Scientist: The surface this binder covers is mostly helical, with hydrophobic side chains bordered by polar residues and loops. It belongs to a family 28 glycosyltransferase from Bacillaceae, and the design is an 84-residue minibinder.

Target sequence: MIFVTVGTQKFQFNRLFKELDNLCENNLIEKEIVAQAGYSTYQPTSFPIHKILPSKLMNKYFNEANFIITHGGTSSIFQALNLEKKVIVVPRLKKFNEHIDDHQIEICEILESQEYITVVWEIENLHQKILESKNKKFRVYKPTSKTLVNEIVKYAEEI

Starting binder: IPPVIKVTVDFKDSDGDPYTLQIIIEDDEDGDPDILKIVAIVRDENGNVFLIKYIKFDINDDDEDDPDNRLARLLIKIAEKAQQ

Predicted complex (target, then binder):
């Protein structure tokens, strides 16, 4: 199944759910979708949506998913990366009134450039990016090197 | 708590090798005022990313044996100092 999660901020993200519904109606993606849609008002015909999921169900769906589609929230991205899941990010954008600003774009660009995630910058490319991700080898996110963390600790102690 | 803090600082490791540390601190999207989301990005002098560390940090968590708690508090200290 595909797990879709878009956070809980009071903004619309109908752009994503309309495209997912369109792809399902055209049999271009699997219809086994679990979606946490937040405050988005669009009601798909191809799959059910949940407004908010309790953290236990969120964790369950992150673990069960074949891949994750998310809005660019750092918590959702890194939760998926820590589970070694393939992650497709459709960033919420201020120009579509989906967020108060575009501050998450920088981290999405960094993670994409380092080959940790796929980013869908244009919603029309969602299907193409899903197909490309199936055969792509992503960099495995590892928590950190303890040696370099120790050097950061030393720097912080000097200031 | 500001919604986003971004700082970049230069540091050197024990061997004198130069790095940059970028720190991004966000509030919790779910509105918990005690939760900070911290991303640390370390680059070498050539711009290569050597480390990305994400910490979801509870400011009330006083477990000093948790290395993520220790690192989060230090990253916050660095970010505050860099803004002065």
């Amino acid at each position: 199944m595909i797990f879709v999660t878009v956070g809980t901020q009071k903004f619309q993200f109908n752009r994503l759910f309309k495209e997912l519904d369109n792809l399902c109606e055209n049999n271009l993606i699997e219809k086994e979708i679990v979606a946490q849609a937040g405050y988005s008002t669009y009601q798909p015909t191809s799959f059910p949506i949940h407004k908010i999921l309790p953290s236990k169900l969120m964790n369950k769906y992150f673990n069960e998913a074949n891949f994750i589609i998310t809005h660019g929230g750092t918590s959702s991205i890194f939760q998926a990366l820590n589970l070694e899941k393939k992650v497709i990010v459709v960033p919420r954008l201020k120009k579509f009134n989906e967020h108060i600003d575009d501050h998450q774009i920088e981290i999405c660009e960094i993670l994409e450039s380092q080959e940790y995630i796929t980013v869908v910058w244009e919603i029309e490319n969602l299907h193409q990016k899903i197909l490309e991700s199936k055969n792509k080898k992503f960099r495995v996110y590892k928590p950190t090197s303890k040696t370099l963390v120790n050097e950061i600790v030393k720097y912080a102690e000097e200031i | 708590i500001p919604p986003v803090i971004k700082v970049t600082v230069d540091f050197k490791d024990s061997d004198g090798d130069p790095y940059t540390l970028q720190i991004i601190i966000e509030d919790d999207e779910d509105g918990d005022p005690d939760i900070l989301k911290i991303v640390a990005i370390v680059r070498d002098e050539n711009g290569n990313v050597f480390l990305i560390k994400y910490i979801k940090f509870d400011i009330n968590d006083d477990d000093e044996d948790d290395p993520d708690n220790r690192l989060a508090r230090l990253l916050i200290k660095i970010a505050e100092k860099a803004q002065q």

Colleague: Nothing here has been assayed; every structure and every effect on binding is a model's prediction. Each mutant is built on and compared with the reference, meaning the best design so far.

Scientist: Is D30E/L74F predicted to gain affinity?

Colleague: No, predicted affinity is about unchanged. In a binder loop, Glu30 keeps the hydrogen bond that aspartate makes to target Thr8. On the binder's helix, Phe74 touches target Val153 and Ala156 as leucine does and also reaches Glu157, with no net benefit. The start remains the reference.

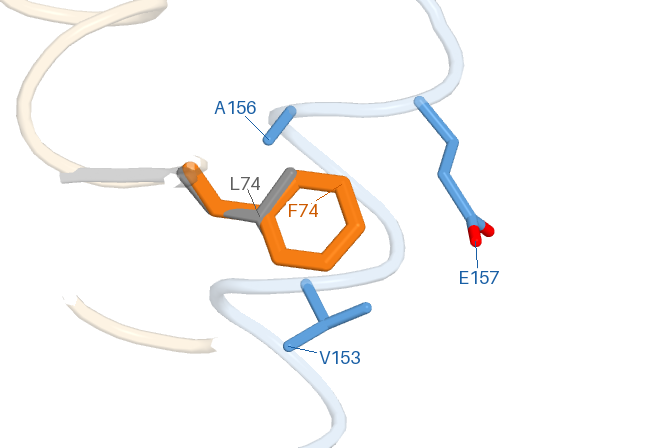
L74F, with the old side chain gray, the new one orange, and target Val153, Ala156 and Glu157 blue. Dashes in these pictures mark polar contacts in a single prediction; only those that persist from model to model count as bonds in the text.

Scientist: Which word fits the modelled binding of Q22F/D30P, stronger or weaker?

Colleague: Neither; about equal. Binder position 22, on strand 2, trades a hydrogen bond with target Glu106 for packing against it. Pro30 likewise gives up a hydrogen bond and rests against target Thr8 and Gln9. Neither bond appears essential.

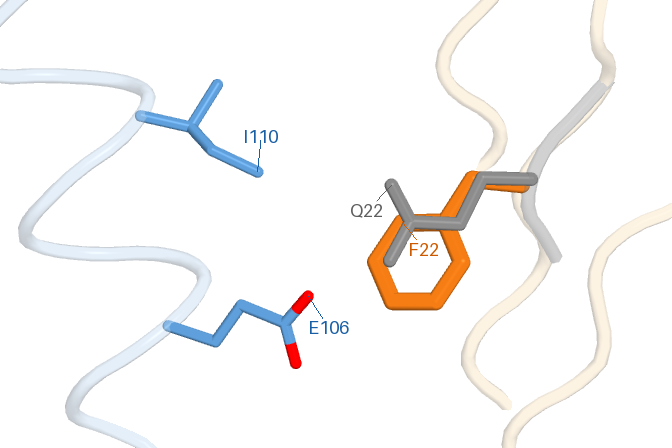
Q22F beside target Glu106 and Ile110.

Scientist: Would D30L be expected to make binding worse or better?

Colleague: Neither. Leucine's side chain cannot hydrogen-bond to target Thr8 and only grazes it, while binder Leu51 loses contact with target Leu148. Position 30 seems to accept quite different chemistries.

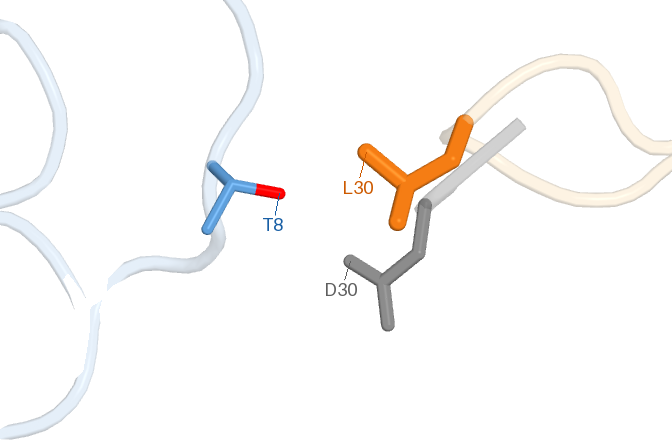
D30L beside target Thr8.

Scientist: With L74A, is predicted binding increased, decreased or unchanged?

Colleague: Increased, and this mutant becomes the reference. Ala74 keeps contact with target Val153 but no longer reaches Ala156, which binder Lys77 now lies against. A small side chain may let the helices settle together better, which would fit the lack of gain with phenylalanine.

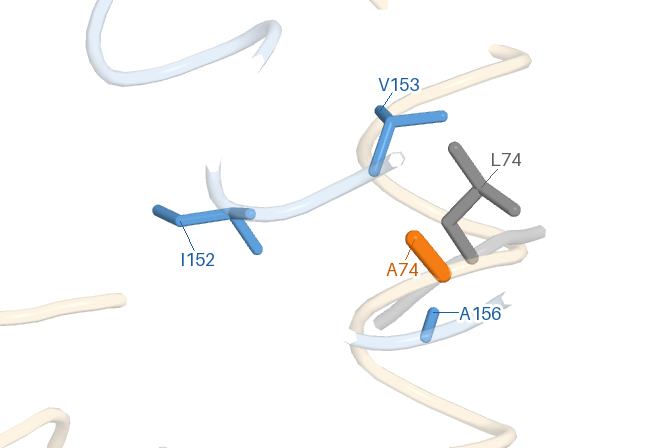
L74A with target Ile152, Val153 and Ala156.

Scientist: Any computed binding penalty from I1G/F50V?

Colleague: None; it's a predicted bonus, and both changes join the reference. Gly1 drops isoleucine's contact with target Ile100, while Val50 on strand 4 still meets target Leu148. Binder Phe11 shifts from target Leu148 to Glu151. Less bulk may ease the fit, but neither change can be credited alone.

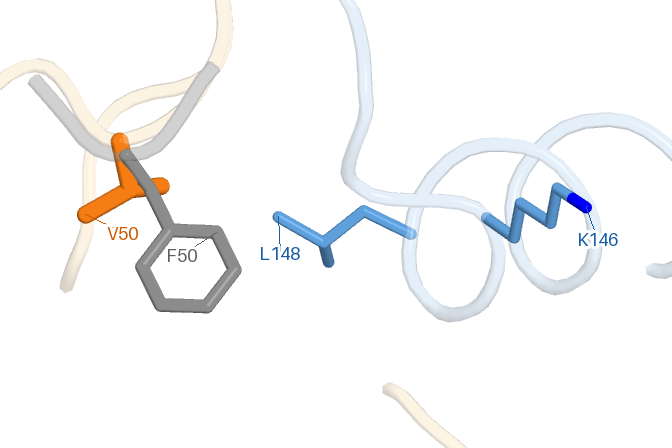
F50V with target Lys146 and Leu148.

Scientist: Does S14N/I52Q raise predicted affinity?

Colleague: No, it lowers it greatly. In the reference, binder Ser14 hydrogen-bonds from a loop to target Glu151, and Ile52 on strand 4 nestles among target Phe78, Tyr116 and Tyr141. The mutant cannot be placed reliably on the target, so its contacts are unknown. A polar amide among those rings is plausibly costly, though Asn14 may contribute.

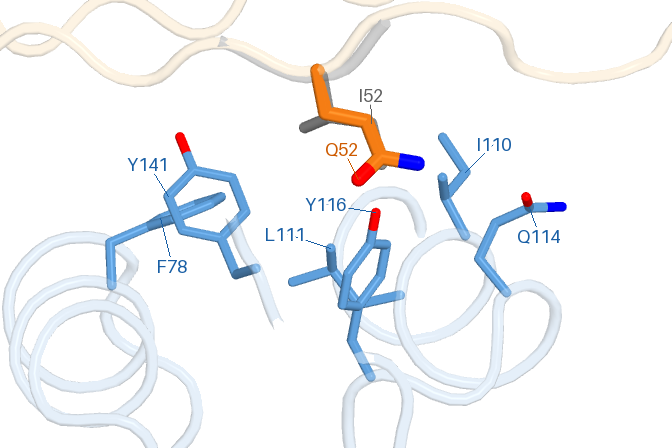
I52Q among target Phe78, Leu111, Tyr116 and Tyr141.

Scientist: Stronger or weaker modelled binding for P3L?

Colleague: About equal. Neither proline nor leucine makes lasting contact from this loop near the binder's N-terminus. Neighbouring Pro2 picks up target Ile100, to no evident advantage.

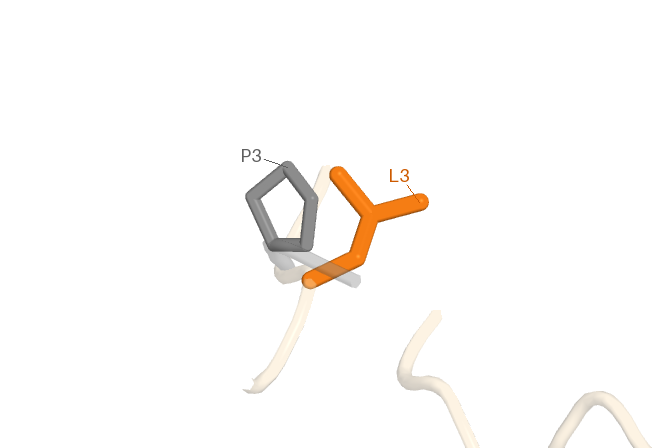
P3L, with no target residue near enough to draw.

Scientist: Hypothetically, would Y54S/A74L bind worse or better?

Colleague: Far worse, by prediction. Binder Tyr54, on strand 4, covers target Thr74, Ser75 and Phe78 and hydrogen-bonds to Ser75; serine retains only the Phe78 contact. Leu74 reverses an earlier favourable change, again touching target Ala156 as binder Lys77 loses its packing there. Both changes probably hurt, in unknown shares.

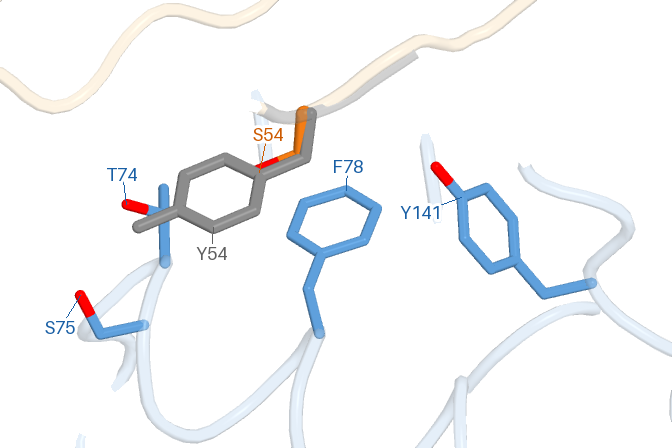
Y54S with target Thr74, Ser75, Phe78 and Tyr141.

Scientist: How would you classify the predicted effect of I52Y on binding?

Colleague: Decreased, and sharply. Tyr52 keeps isoleucine's contacts with target Phe78, Tyr116 and Tyr141, including the backbone hydrogen bond to Tyr141, and adds Ile110 and Leu111. The contacts alone don't explain the loss. The pocket may be ill suited to a large rigid ring or a buried hydroxyl.

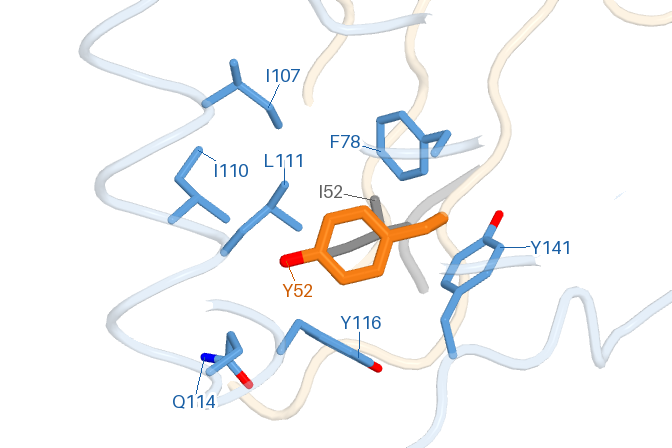
I52Y among target Phe78, Ile110, Leu111, Tyr116 and Tyr141.

Scientist: Is a binding penalty expected from R70K/I78H?

Colleague: Yes, a penalty. On the binder's helix, position 70 only brushes target Val153 with either residue. Ile78 lies against target Tyr155, Ala156 and Ile159, whereas histidine loses Ile159 and hydrogen-bonds to the backbone of target Ile152. That bond may be a poor exchange for hydrophobic packing, although the pair doesn't isolate it.

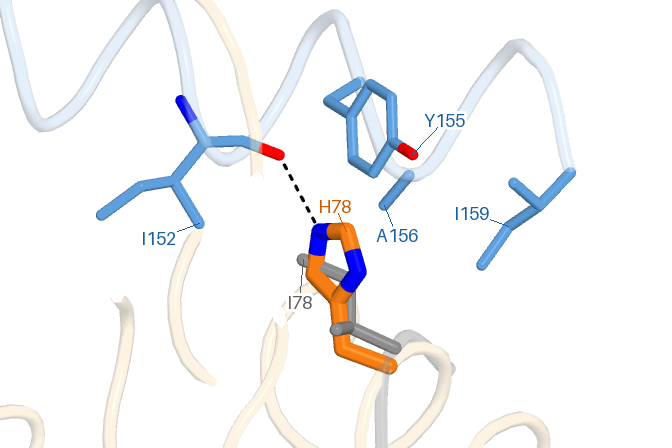
I78H with target Ile152, Tyr155, Ala156 and Ile159.

Scientist: Is R70A a gain-of-affinity change in the predictions?

Colleague: No, computed affinity stays about level. Alanine, like arginine, hardly reaches target Val153. This tolerance supports the suspicion that His78 is the trouble in the previous mutant.

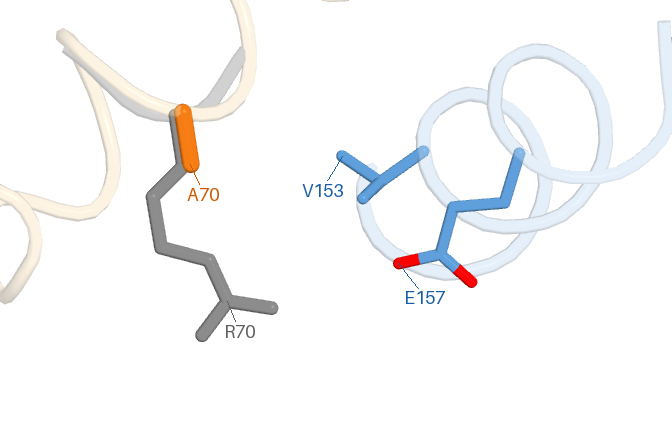
R70A near target Val153 and Glu157.

Scientist: Pick the word for the predicted binding of K37D: stronger or weaker?

Colleague: Stronger, so it becomes the reference. On binder strand 3, Lys37 skims target Thr74 and Ser75, and aspartate skims only Ser75. Elsewhere, binder Glu26 and Glu29 gain hydrogen bonds to target Thr74 and His71 respectively, while binder Tyr54 loses its bond to Ser75. The benefit may be indirect, through a rearranged polar network.

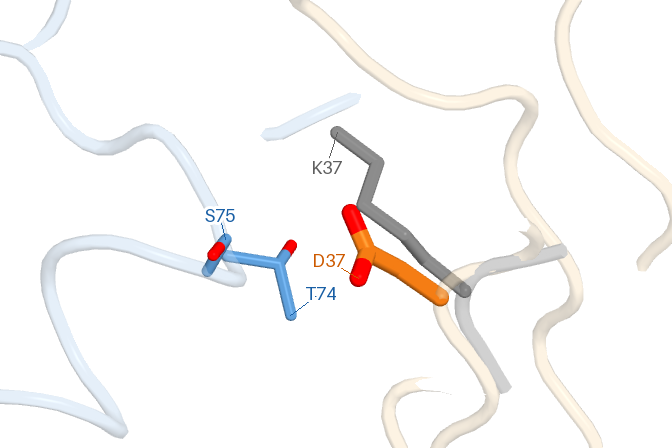
K37D beside target Thr74 and Ser75.

Scientist: Would Q22K make modelled binding worse or better?

Colleague: Neither. Lysine replaces glutamine's hydrogen bond to target Glu106 with a salt bridge and some packing. Pairing charges means partly stripping them of water, which may cancel the attraction.

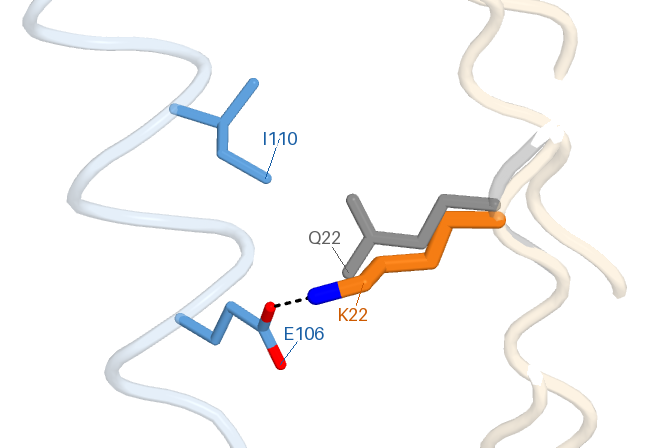
Q22K beside target Glu106 and Ile110.

Scientist: Does D17E/K53A leave computed binding increased, decreased or unchanged?

Colleague: Essentially unchanged. Binder position 17, on strand 2, has no persistent target contact either way. On strand 4, Lys53 leans on target Pro143, whereas alanine only grazes it, Tyr141 and Thr144. Binder Tyr54 also loses its backbone hydrogen bond to Tyr141, so these interactions seem dispensable here.

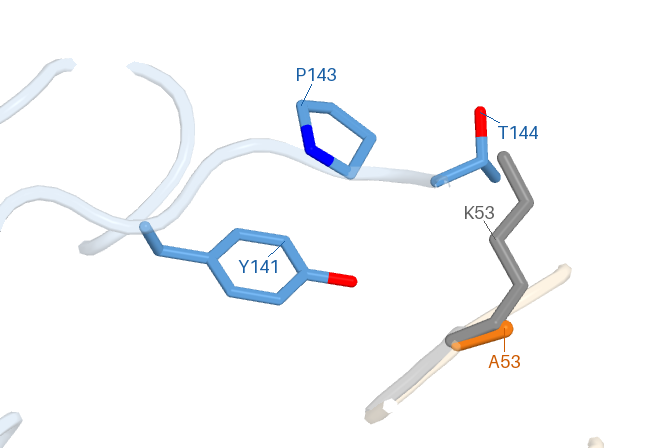
K53A with target Tyr141, Pro143 and Thr144.

Scientist: Any predicted cost to binding from D37L/I78V?

Colleague: None, and no bonus either. Leu37 scarcely meets target Thr74 and Ser75, and Val78 preserves the contacts with target Tyr155, Ala156 and Ile159. Unless the changes offset each other, the earlier gain at 37 may owe more to removing lysine than to adding negative charge. The reference keeps Asp37 and Ile78.

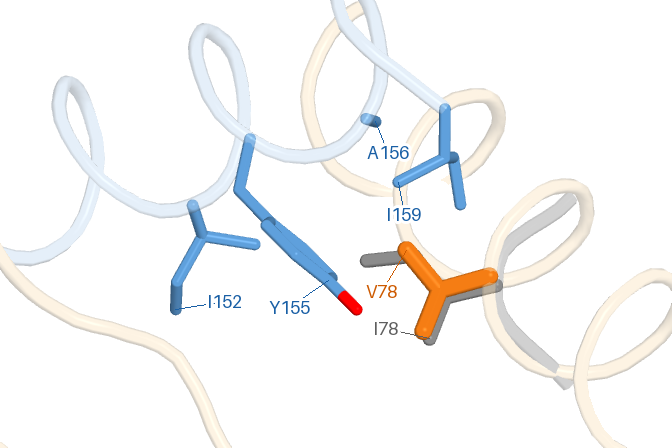
I78V with target Ile152, Tyr155, Ala156 and Ile159.

Scientist: Is I52M expected to improve affinity?

Colleague: No, expected affinity is about the same. Methionine touches target Phe78, Leu111, Tyr116 and Tyr141, as isoleucine does in the reference, though the backbone hydrogen bond from 52 to Tyr141 is lost. A flexible nonpolar chain can presumably adapt where tyrosine cannot.

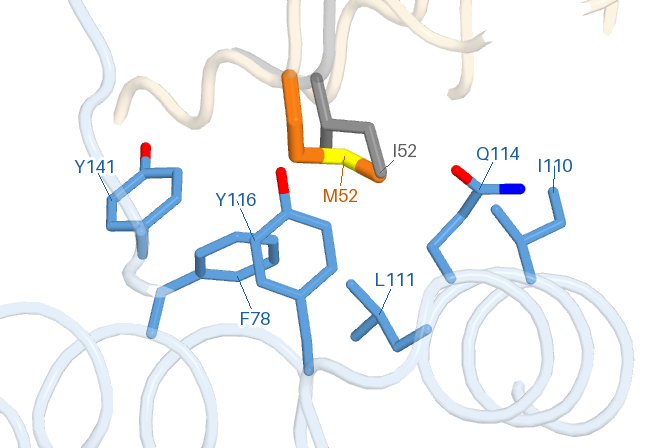
I52M among target Phe78, Leu111, Tyr116 and Tyr141.

Scientist: Is predicted binding stronger or weaker with L51S/L71K?

Colleague: Weaker. On binder strand 4, Ser51 gives up leucine's contact with target Leu148 and hydrogen-bonds to Thr144. On the helix, Lys71 keeps target Val149 but loses Ile152, and binder Tyr19 also parts from Leu148. The new polar contacts apparently fail to repay the lost hydrophobic cover, though either change could be responsible.

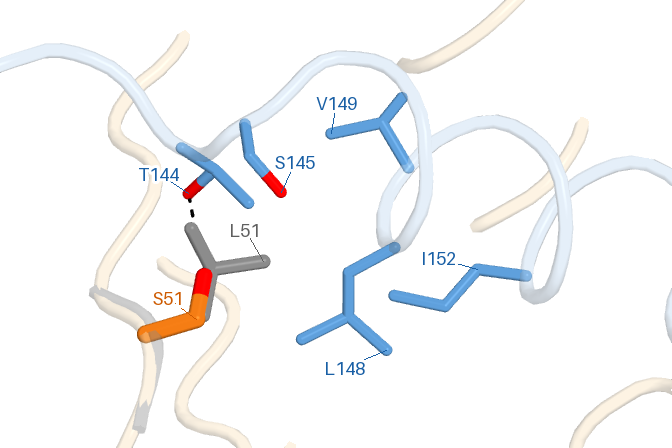
L51S with target Thr144, Leu148, Val149 and Ile152.

Scientist: In the predictions, would I52W/K53F bind worse or better?

Colleague: Much worse. Trp52 keeps the pocket's packing partners, reaches target Leu81 and hydrogen-bonds to Tyr116, while Phe53 contacts target Ile152 in place of Pro143. Binder residues 52 and 54 both lose their backbone hydrogen bonds to target Tyr141. The added bulk may push strand 4 out of place, but the blame can't be divided.

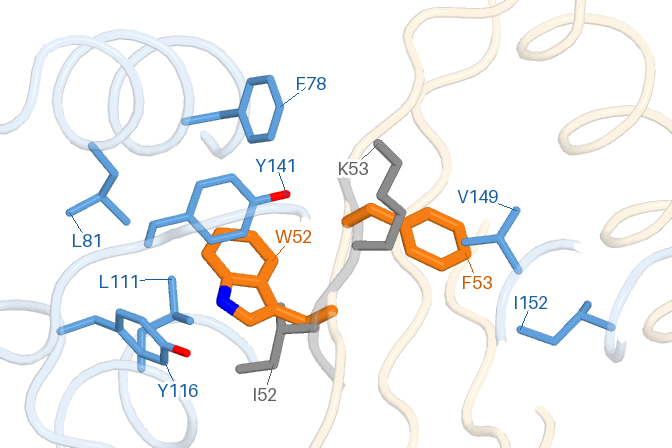
I52W/K53F with target Phe78, Leu81, Tyr116, Tyr141 and Ile152.

Scientist: Which design comes out best overall?

Colleague: The one carrying I1G/K37D/F50V/L74A. Its predicted binding is far better than the start's, and its interface is modelled with confidence.

Final binder: GPPVIKVTVDFKDSDGDPYTLQIIIEDDEDGDPDILDIVAIVRDENGNVVLIKYIKFDINDDDEDDPDNRLARALIKIAEKAQQ

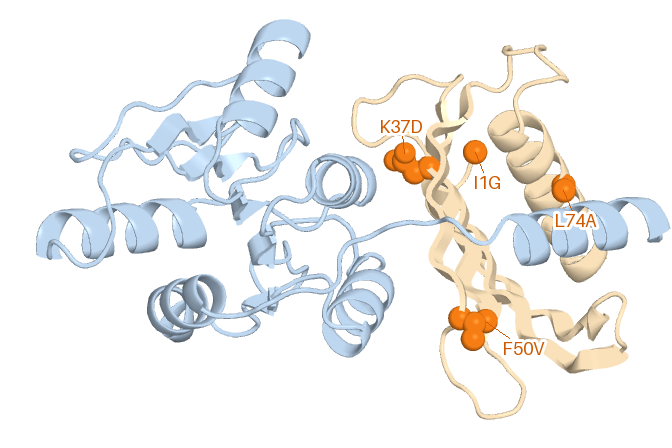
The final complex, with the target pale blue, the binder pale orange and the side chains that differ from the start as orange spheres.

Scientist: So what does this target want from a binder?

Colleague: The predictions favour hydrophobic side chains of fitting size. Binder position 52 suits isoleucine or methionine against target Phe78, Leu111, Tyr116 and Tyr141, with binder Tyr54 covering target Thr74 and Phe78 alongside. Along the target's C-terminal helix, they favour the binder's Leu51 and Leu71, a small alanine at 74, and isoleucine or valine at 78. Gly1 and Val50 are favoured as a pair, and the evidence at 51, 54, 71 and 78 also comes from paired changes.

The clearest thing to avoid is tyrosine at binder position 52, and mutants with glutamine or tryptophan there also fare very badly. The predictions likewise disfavour lysine at 37, where aspartate or apparently leucine serves, and mutants that put polar side chains on the hydrophobic patches. Binder positions 3, 17, 22, 30 and 70 tolerate change, and an added contact or salt bridge is no guarantee of stronger predicted binding.